# Replacements at the interface between a nanobody and a DUF433 protein

A helix-borne tryptophan stands out in the site this nanobody covers on its target, a DUF433 domain-containing protein from the Terrabacteria group. The site also includes small polar residues, a helical stretch mixing leucines with charges, and neighbouring loops.

Target sequence: MPLPWIEKSQPEWNFLVSRPHKWRKQLYIKGTKIPASTVWSGTRTNKLTPEEAAENWDIPLKAVLEAIKYCEQNRDLLKMEALEERHLLEAAGIICEPEDSH

Starting nanobody: QVQLQESGGGLVQAGGSLRLSCTASGRTISDFWMGWFRQAPGKDREFVAAIYWIFGITDNAGSVKGRFTISRDNAKNTVYLQMNSLKPEDTAVYYCAAFRPSYDNDDDYEVYWGQGTQVTVSS

Folding the sequences together gives this model.
């Protein structure tokens, strides 16, 4: 299958899976392309209850709870991935439009 | 969708200071970089500074390093650019942007732009 996303189950997580990515190694919400950190950080930033977050991303409540627990256990990984993203953005010279299309 | 509103531009004498603000609305910005680009007349848009919302990781263009400071206020969903020791060459339209890697395509970035605010630095 040339397009399917490949999920790999994790023994300790019912709702988080690994997915192939060039540099992102964190887990994703099962059945979605949503990284666990998106749910965790969005919940914290918007001061959502877990129930509100589940509605916001249309995912099971238990998936939200797992994302929060996982991210709190893996803060060093998440910070390293943010630093890698910064490096990639610097290297790419973030240009939203071609130079000749101002 | 993310909507961005800049404010704080204006006319200032060389050596002076201004603080730009950019407020985000619509959806959460917790997984975005937010920052500032600028475009002077007849020149390409160039990167100025950015901050990654949740960890407070920052980056600055070399031309403004030491003079401009980016910061955030999570409660207000707002990013600030403090511009000190302004020079005439800092004259430009300053655009707020929010950006992150696309989850659907690893090679693309999702980007939202503000309308821009004019900064003019007189000699």

All structures and binding effects here are computed predictions, and none is an experimental finding. Every replacement is in the binder, and numbering runs sequentially along each chain, without an antibody scheme. Each variant is built on and compared with the incumbent, the best design so far.

## 1. I54V, F55I, P101D

In CDR2, I54V shortens a residue lying against target Trp40 and Ser41, and F55I removes a ring touching target Trp40, Leu78 and Lys79. In CDR3, P101D replaces a proline beside target Glu85. Predicted affinity falls. No reliable pose emerges, but reduced hydrophobic cover and repulsion from Glu85 are plausible causes.

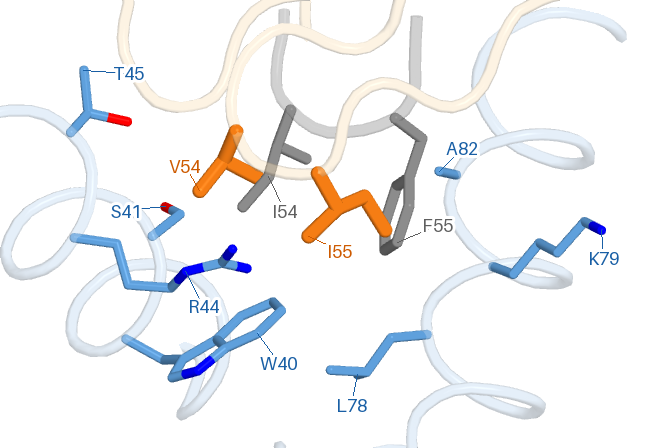
F55I and I54V near target Trp40, Leu78 and Lys79, with old side chains gray, new ones orange and target residues blue. Throughout, dashed lines are the polar contacts of just the one model drawn; the text follows the consensus of the predictions, so the two can differ.

## 2. S30Q, F55I

S30Q lengthens a CDR1 serine that hydrogen-bonds to target Ser41 and the Gly42 backbone, while F55I again removes the ring beside target Trp40. The variant scores below the incumbent. Its placement is uncertain, and either crowding at binder position 30 or the missing ring could be responsible.

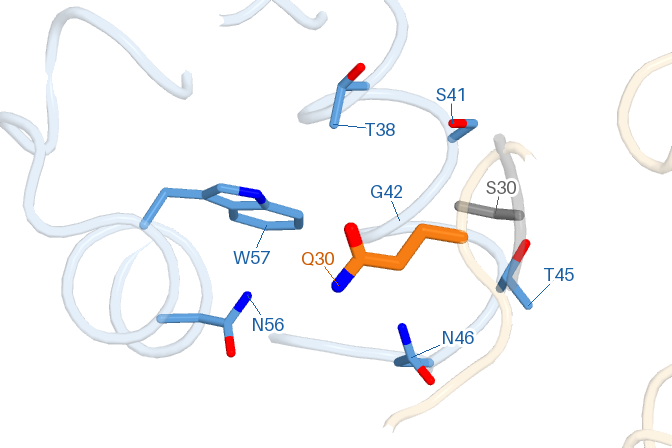
S30Q laid onto the earlier pose, near target Ser41, Gly42 and Thr45.

## 3. D106Q

D106Q neutralizes a CDR3 aspartate that hydrogen-bonds to target His21 and touches Lys22. Predicted affinity is about level, and the incumbent stays. In a shifted pose, the glutamine bonds to target His21 and Tyr28 but leaves Lys22, possibly an even trade.

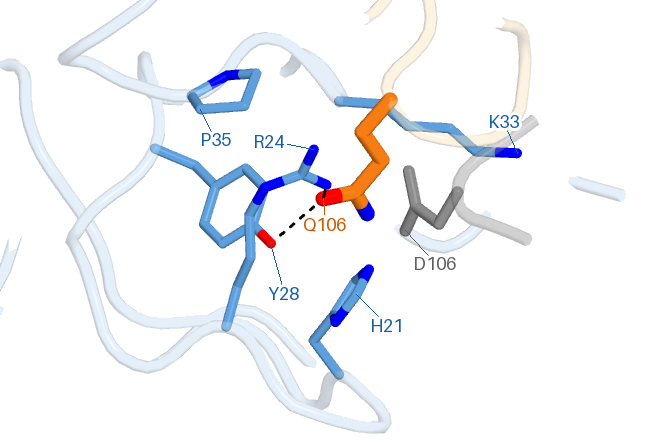
D106Q near target His21 and Tyr28, with the old binder laid onto the new pose.

## 4. F99G, P101Y, V111Y

F99G removes a ring from target Leu89 and Ile94, P101Y enlarges the residue beside target Glu85, and V111Y replaces a valine with no lasting contact. The variant roughly matches the incumbent in silico and is not kept. The pose moves, with binder Tyr101 reaching target Trp23, Glu85 and Leu89, and binder Tyr111 meeting Ile94. The added rings may offset the lost one.

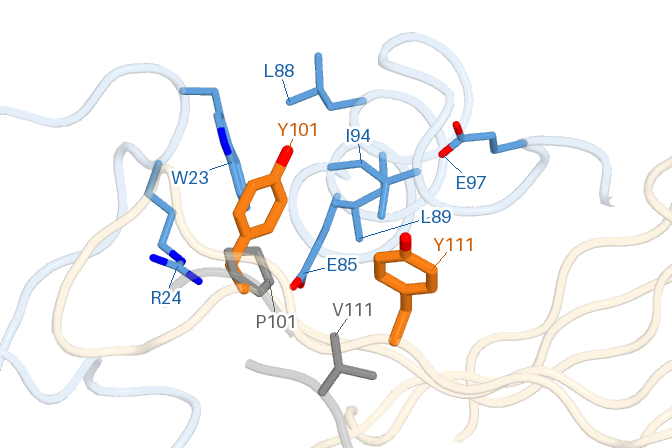
P101Y and V111Y with target Trp23, Glu85, Leu89 and Ile94.

## 5. Y103M

Y103M replaces a CDR3 tyrosine that rests on target Pro35 and hydrogen-bonds to Thr38. By the model, binding is about as likely as before, and the tyrosine stays. The pose is unresolved, but methionine has no hydroxyl, suggesting that this bond is dispensable.

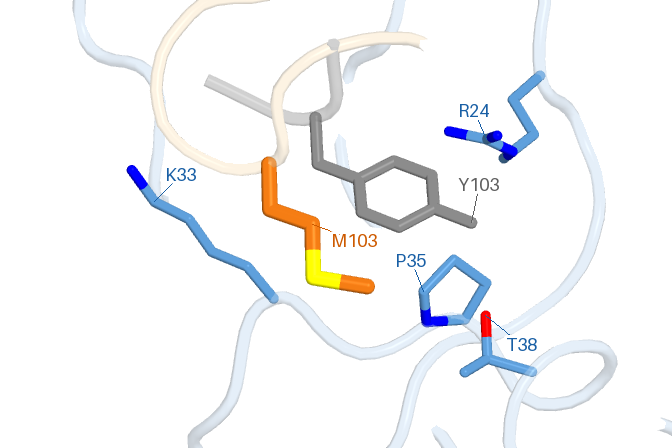
Y103M beside target Pro35 and Thr38.

## 6. P101Y, Y109R

P101Y again replaces the proline at target Glu85, and Y109R exchanges a CDR3 ring touching target Leu89 and Ile94. Predicted affinity rises, and both are carried forward.

In a shifted pose, binder Tyr101 lies against target Trp23, Glu85, Leu88 and Leu89, with backbone hydrogen bonds to Arg24 and Glu85. Binder Arg109 meets target Leu89 and Ala92, and binder Trp33 gains a bond to the target's Ala82 backbone. A ring bridging loop and helix plausibly helps, but P101Y also appeared in variant 4 and cannot take sole credit.

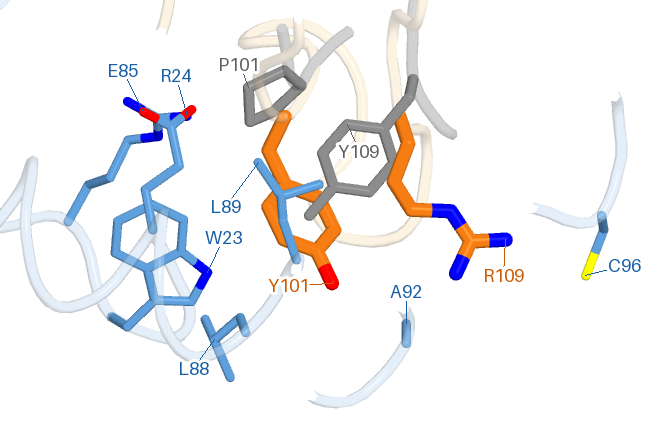
P101Y and Y109R with target Trp23, Glu85, Leu89 and Ala92.

## 7. S30D, F99G

S30D adds charge where serine touches target Ser41, Gly42 and Thr45, and F99G strips the ring from target Leu89. The pair underperforms the new incumbent in silico. The aspartate bonds to target Asn46 instead of Ser41 and Gly42, and the glycine only grazes Leu89. Poor fit or lost packing could each explain the decline.

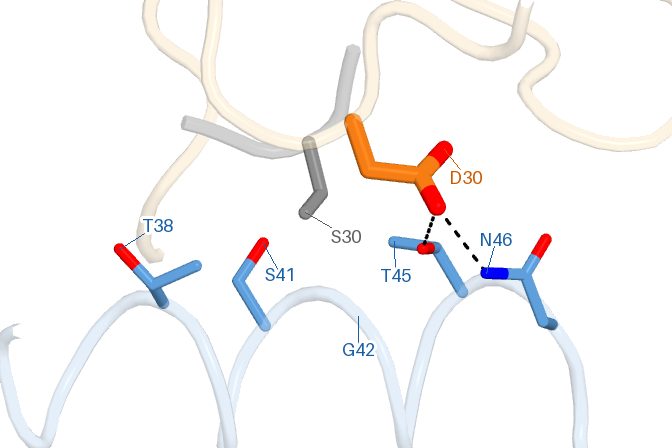
S30D among target Ser41, Thr45 and Asn46.

## 8. W33D, W53T, D59Y

W33D removes a CDR1 indole from target Ala82, Leu83 and Arg86. In CDR2, W53T replaces a residue brushing target Thr45, and D59Y removes a salt bridge to Arg86. Predicted affinity falls sharply. There is no dependable pose, though trading a large packing surface for a charge seems a likely contributor.

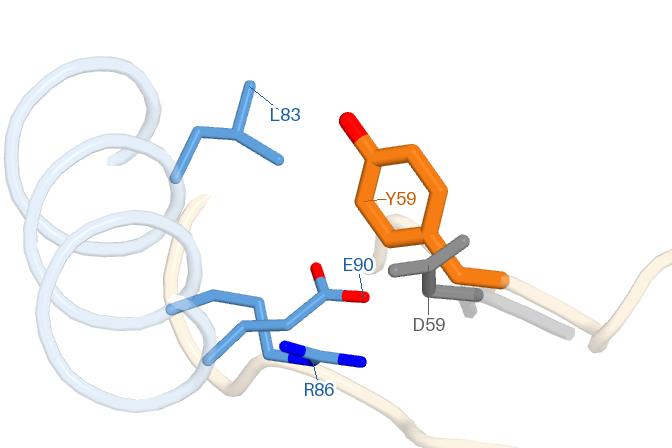
D59Y laid onto the earlier pose, near target Leu83, Arg86 and Glu90.

## 9. I54S

I54S puts a small polar residue where isoleucine contacts target Trp40, Ser41 and Arg44. It scores about level with the incumbent and is not adopted. The serine merely skims target Arg75, but binder Trp53 takes up contact with Trp40 and Ser41, perhaps compensating.

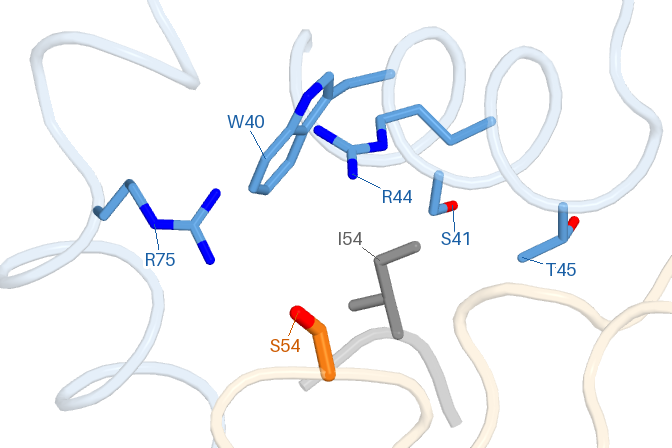
I54S near target Trp40, Ser41, Arg44 and Arg75.

## 10. S30T

S30T adds a methyl group to the serine bonded to target Ser41 and Gly42. The variant is less likely to bind, by the model. Threonine touches target Ser41, Gly42 and Thr45 without those hydrogen bonds, suggesting that a branched side chain fits poorly so close to the helix.

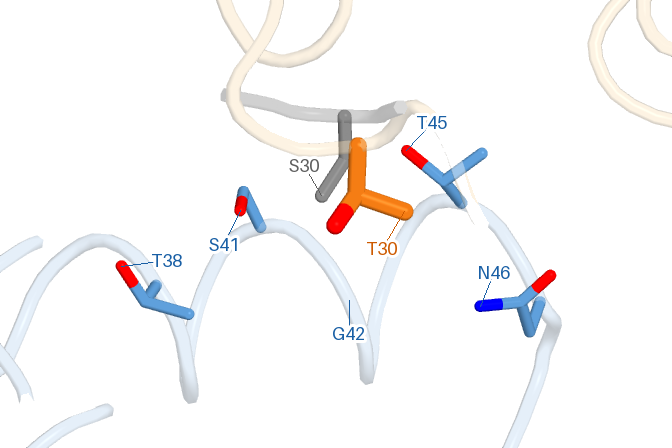
S30T against target Ser41, Gly42 and Thr45.

## 11. S102V, D104G, D106F

S102V, D104G and D106F remove polar CDR3 side chains that respectively brush target Arg24, contact Lys33 and hydrogen-bond to His21. The variant scores far below the incumbent. It cannot be placed reliably, but losing two acids beside this basic patch may be costly.

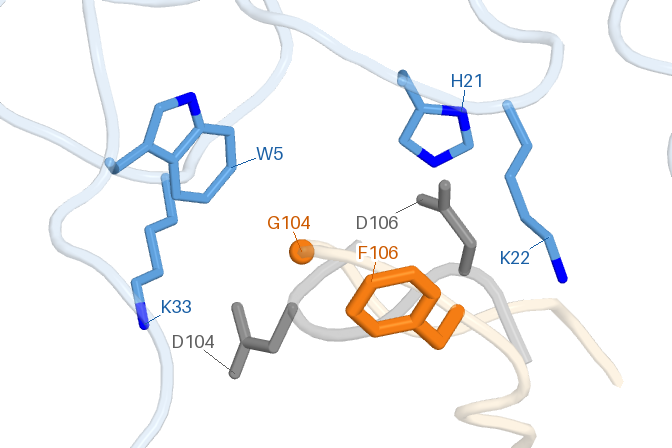
D106F and D104G near target His21, Lys22 and Lys33.

## 12. W33Q

W33Q alone replaces the indole that covers target Ala82, Leu83 and Arg86 and bonds to the Ala82 backbone. Predicted affinity falls. Although the new contacts are uncertain, glutamine can also donate a hydrogen bond, so the indole's broad, rigid surface probably matters.

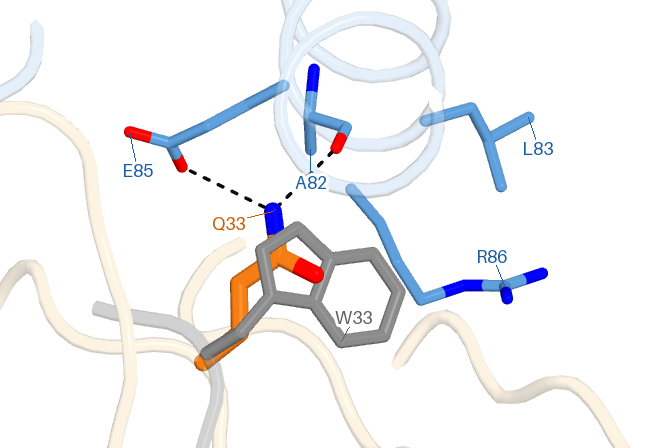
W33Q beside target Ala82, Leu83 and Arg86.

## 13. T28R, S30K

T28R and S30K bring long cations into CDR1, where threonine bonds to target Asn46 and serine to target Ser41 and Gly42. By the model, binding becomes much less likely. No trustworthy pose results. Crowding at binder position 30 would fit the earlier variants, though the arginine may contribute.

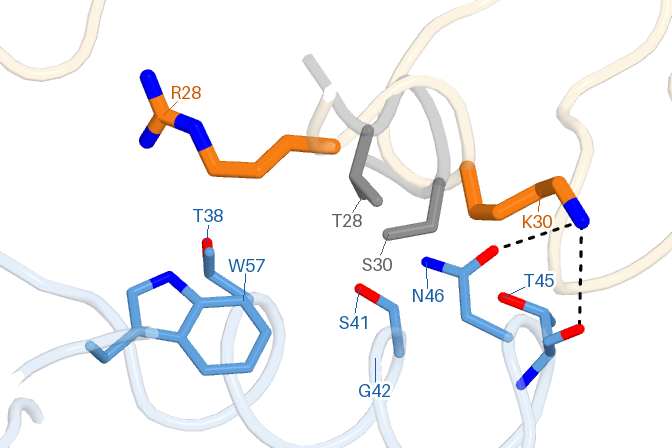
S30K and T28R near target Ser41, Gly42 and Asn46.

## 14. S102T, D108E, V111A

In CDR3, S102T and V111A alter residues lightly touching target Arg24 and Ile95 respectively, while D108E lengthens one with no stable contact. This variant outperforms the incumbent in silico and succeeds it. Binder Thr102 makes a backbone hydrogen bond with Arg24, and binder Phe99 gains target Ile94, while the new glutamate and alanine make no persistent contact. The loop may be better seated, but no replacement is isolated.

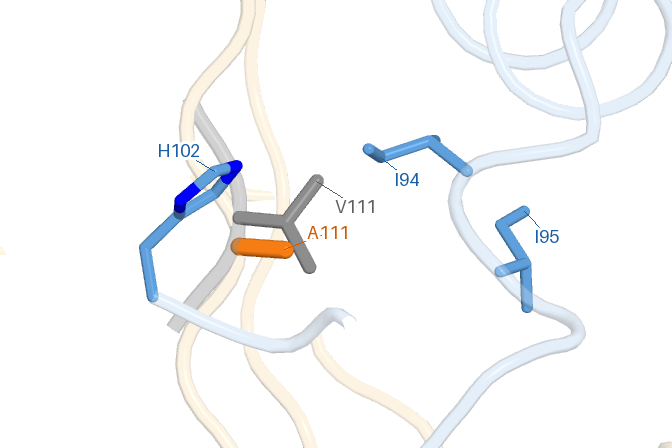
V111A near target Ile94 and Ile95.

## 15. D59E, Y101W, Y103A

D59E lengthens the acid paired with target Arg86, Y101W enlarges the ring against target Trp23, Leu88 and Leu89, and Y103A removes the ring on target Ile34, Pro35 and Thr38. A steep fall in predicted affinity follows. Without a credible pose, overfilling at binder position 101 and lost packing at 103 remain conjectures.

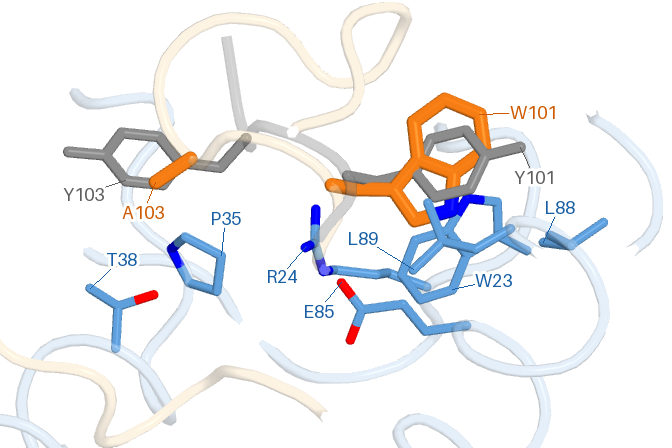
Y101W and Y103A with target Trp23, Pro35, Thr38 and Leu88.

## 16. D31S, F55Q

D31S replaces a CDR1 aspartate bonded to target Thr38, and F55Q puts an amide in place of the ring on target Trp40, Leu78 and Lys79. The pair underperforms severely in silico. The serine holds no steady contact, the glutamine only skims the ring's former partners, and binder Ser30 loses its bond to target Gly42. Both polar and hydrophobic losses may count.

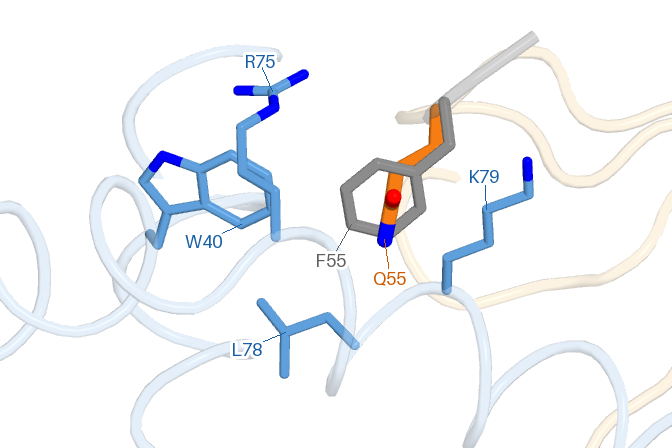
F55Q with target Trp40, Arg75, Leu78 and Lys79.

## 17. S30G

S30G deletes the side chain that bonds to target Ser41 and Gly42 and touches Thr45. The variant scores above the incumbent and takes its place. Glycine makes only faint contact, but binder Thr28, Ile54 and Phe55 gain packing with target Asn46, Arg44 and Arg75 respectively, while some CDR3 contacts lapse. Close approach to the helix appears to be worth more than the serine's hydrogen bonds.

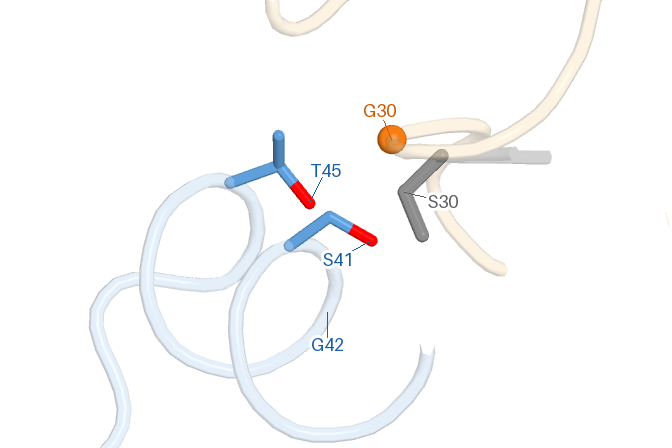
S30G beside target Ser41, Gly42 and Thr45.

## 18. W33F, Y101F, Y103P

W33F shrinks the ring bonded to target Ala82, Y101F removes the hydroxyl from the ring beside target Trp23, and Y103P replaces the tyrosine on target Pro35 and Thr38. Predicted affinity falls far below the incumbent's. Binder Phe33 loses Ala82, binder Pro103 keeps only packing with Thr38, and binder Phe101 stays packed. Backbone bonds from binder positions 101 and 102 to target Arg24 disappear, possibly because proline distorts the loop.

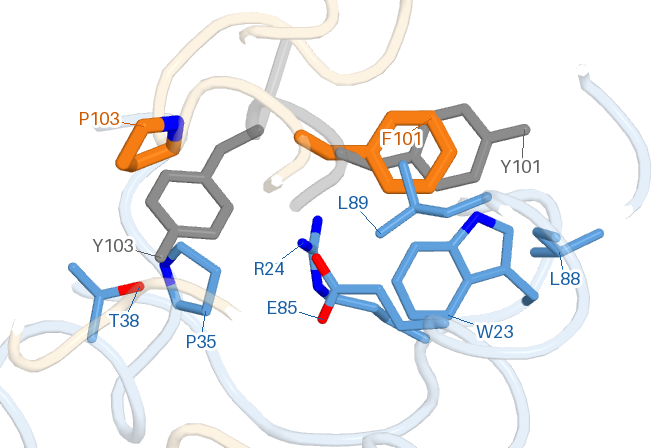
Y101F and Y103P with target Trp23, Arg24, Pro35 and Thr38.

## The final design and what the target favors

Variant 17 is the overall best, carrying S30G, P101Y, S102T, D108E, Y109R and V111A. It scores far above the starting nanobody, and its interface is predicted with moderate confidence.

Final sequence: QVQLQESGGGLVQAGGSLRLSCTASGRTIGDFWMGWFRQAPGKDREFVAAIYWIFGITDNAGSVKGRFTISRDNAKNTVYLQMNSLKPEDTAVYYCAAFRYTYDNDDEREAYWGQGTQVTVSS

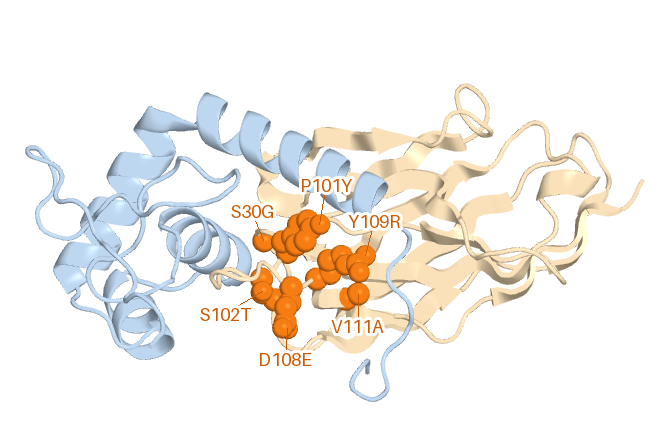
The final complex, with the target pale blue, the binder pale orange and side chains that differ from the start as orange spheres.

The predictions favor aromatic binder residues in all three CDRs: Trp33 against target Ala82, Leu83 and Arg86; Phe55 against target Trp40, Leu78 and Lys79; and Tyr101 between target Trp23 and the Leu88–Leu89 pair. Of these, only Trp33 is tested alone. At binder position 30 they favor glycine, and every variant with something larger than serine there scores lower.

The favored design also retains polar links from binder Asp31, Asp59 and Thr102 to target Thr38, Arg86 and Arg24 respectively, although their separate value is unknown. Binder positions 54, 103 and 106 tolerate serine, methionine and glutamine respectively. The predictions argue against bulk at position 30 and polar substitutes for Trp33. More tentatively, from combined replacements, they disfavor losing Phe55, placing alanine or proline at 103, and stripping the CDR3 acids near the target's basic patch.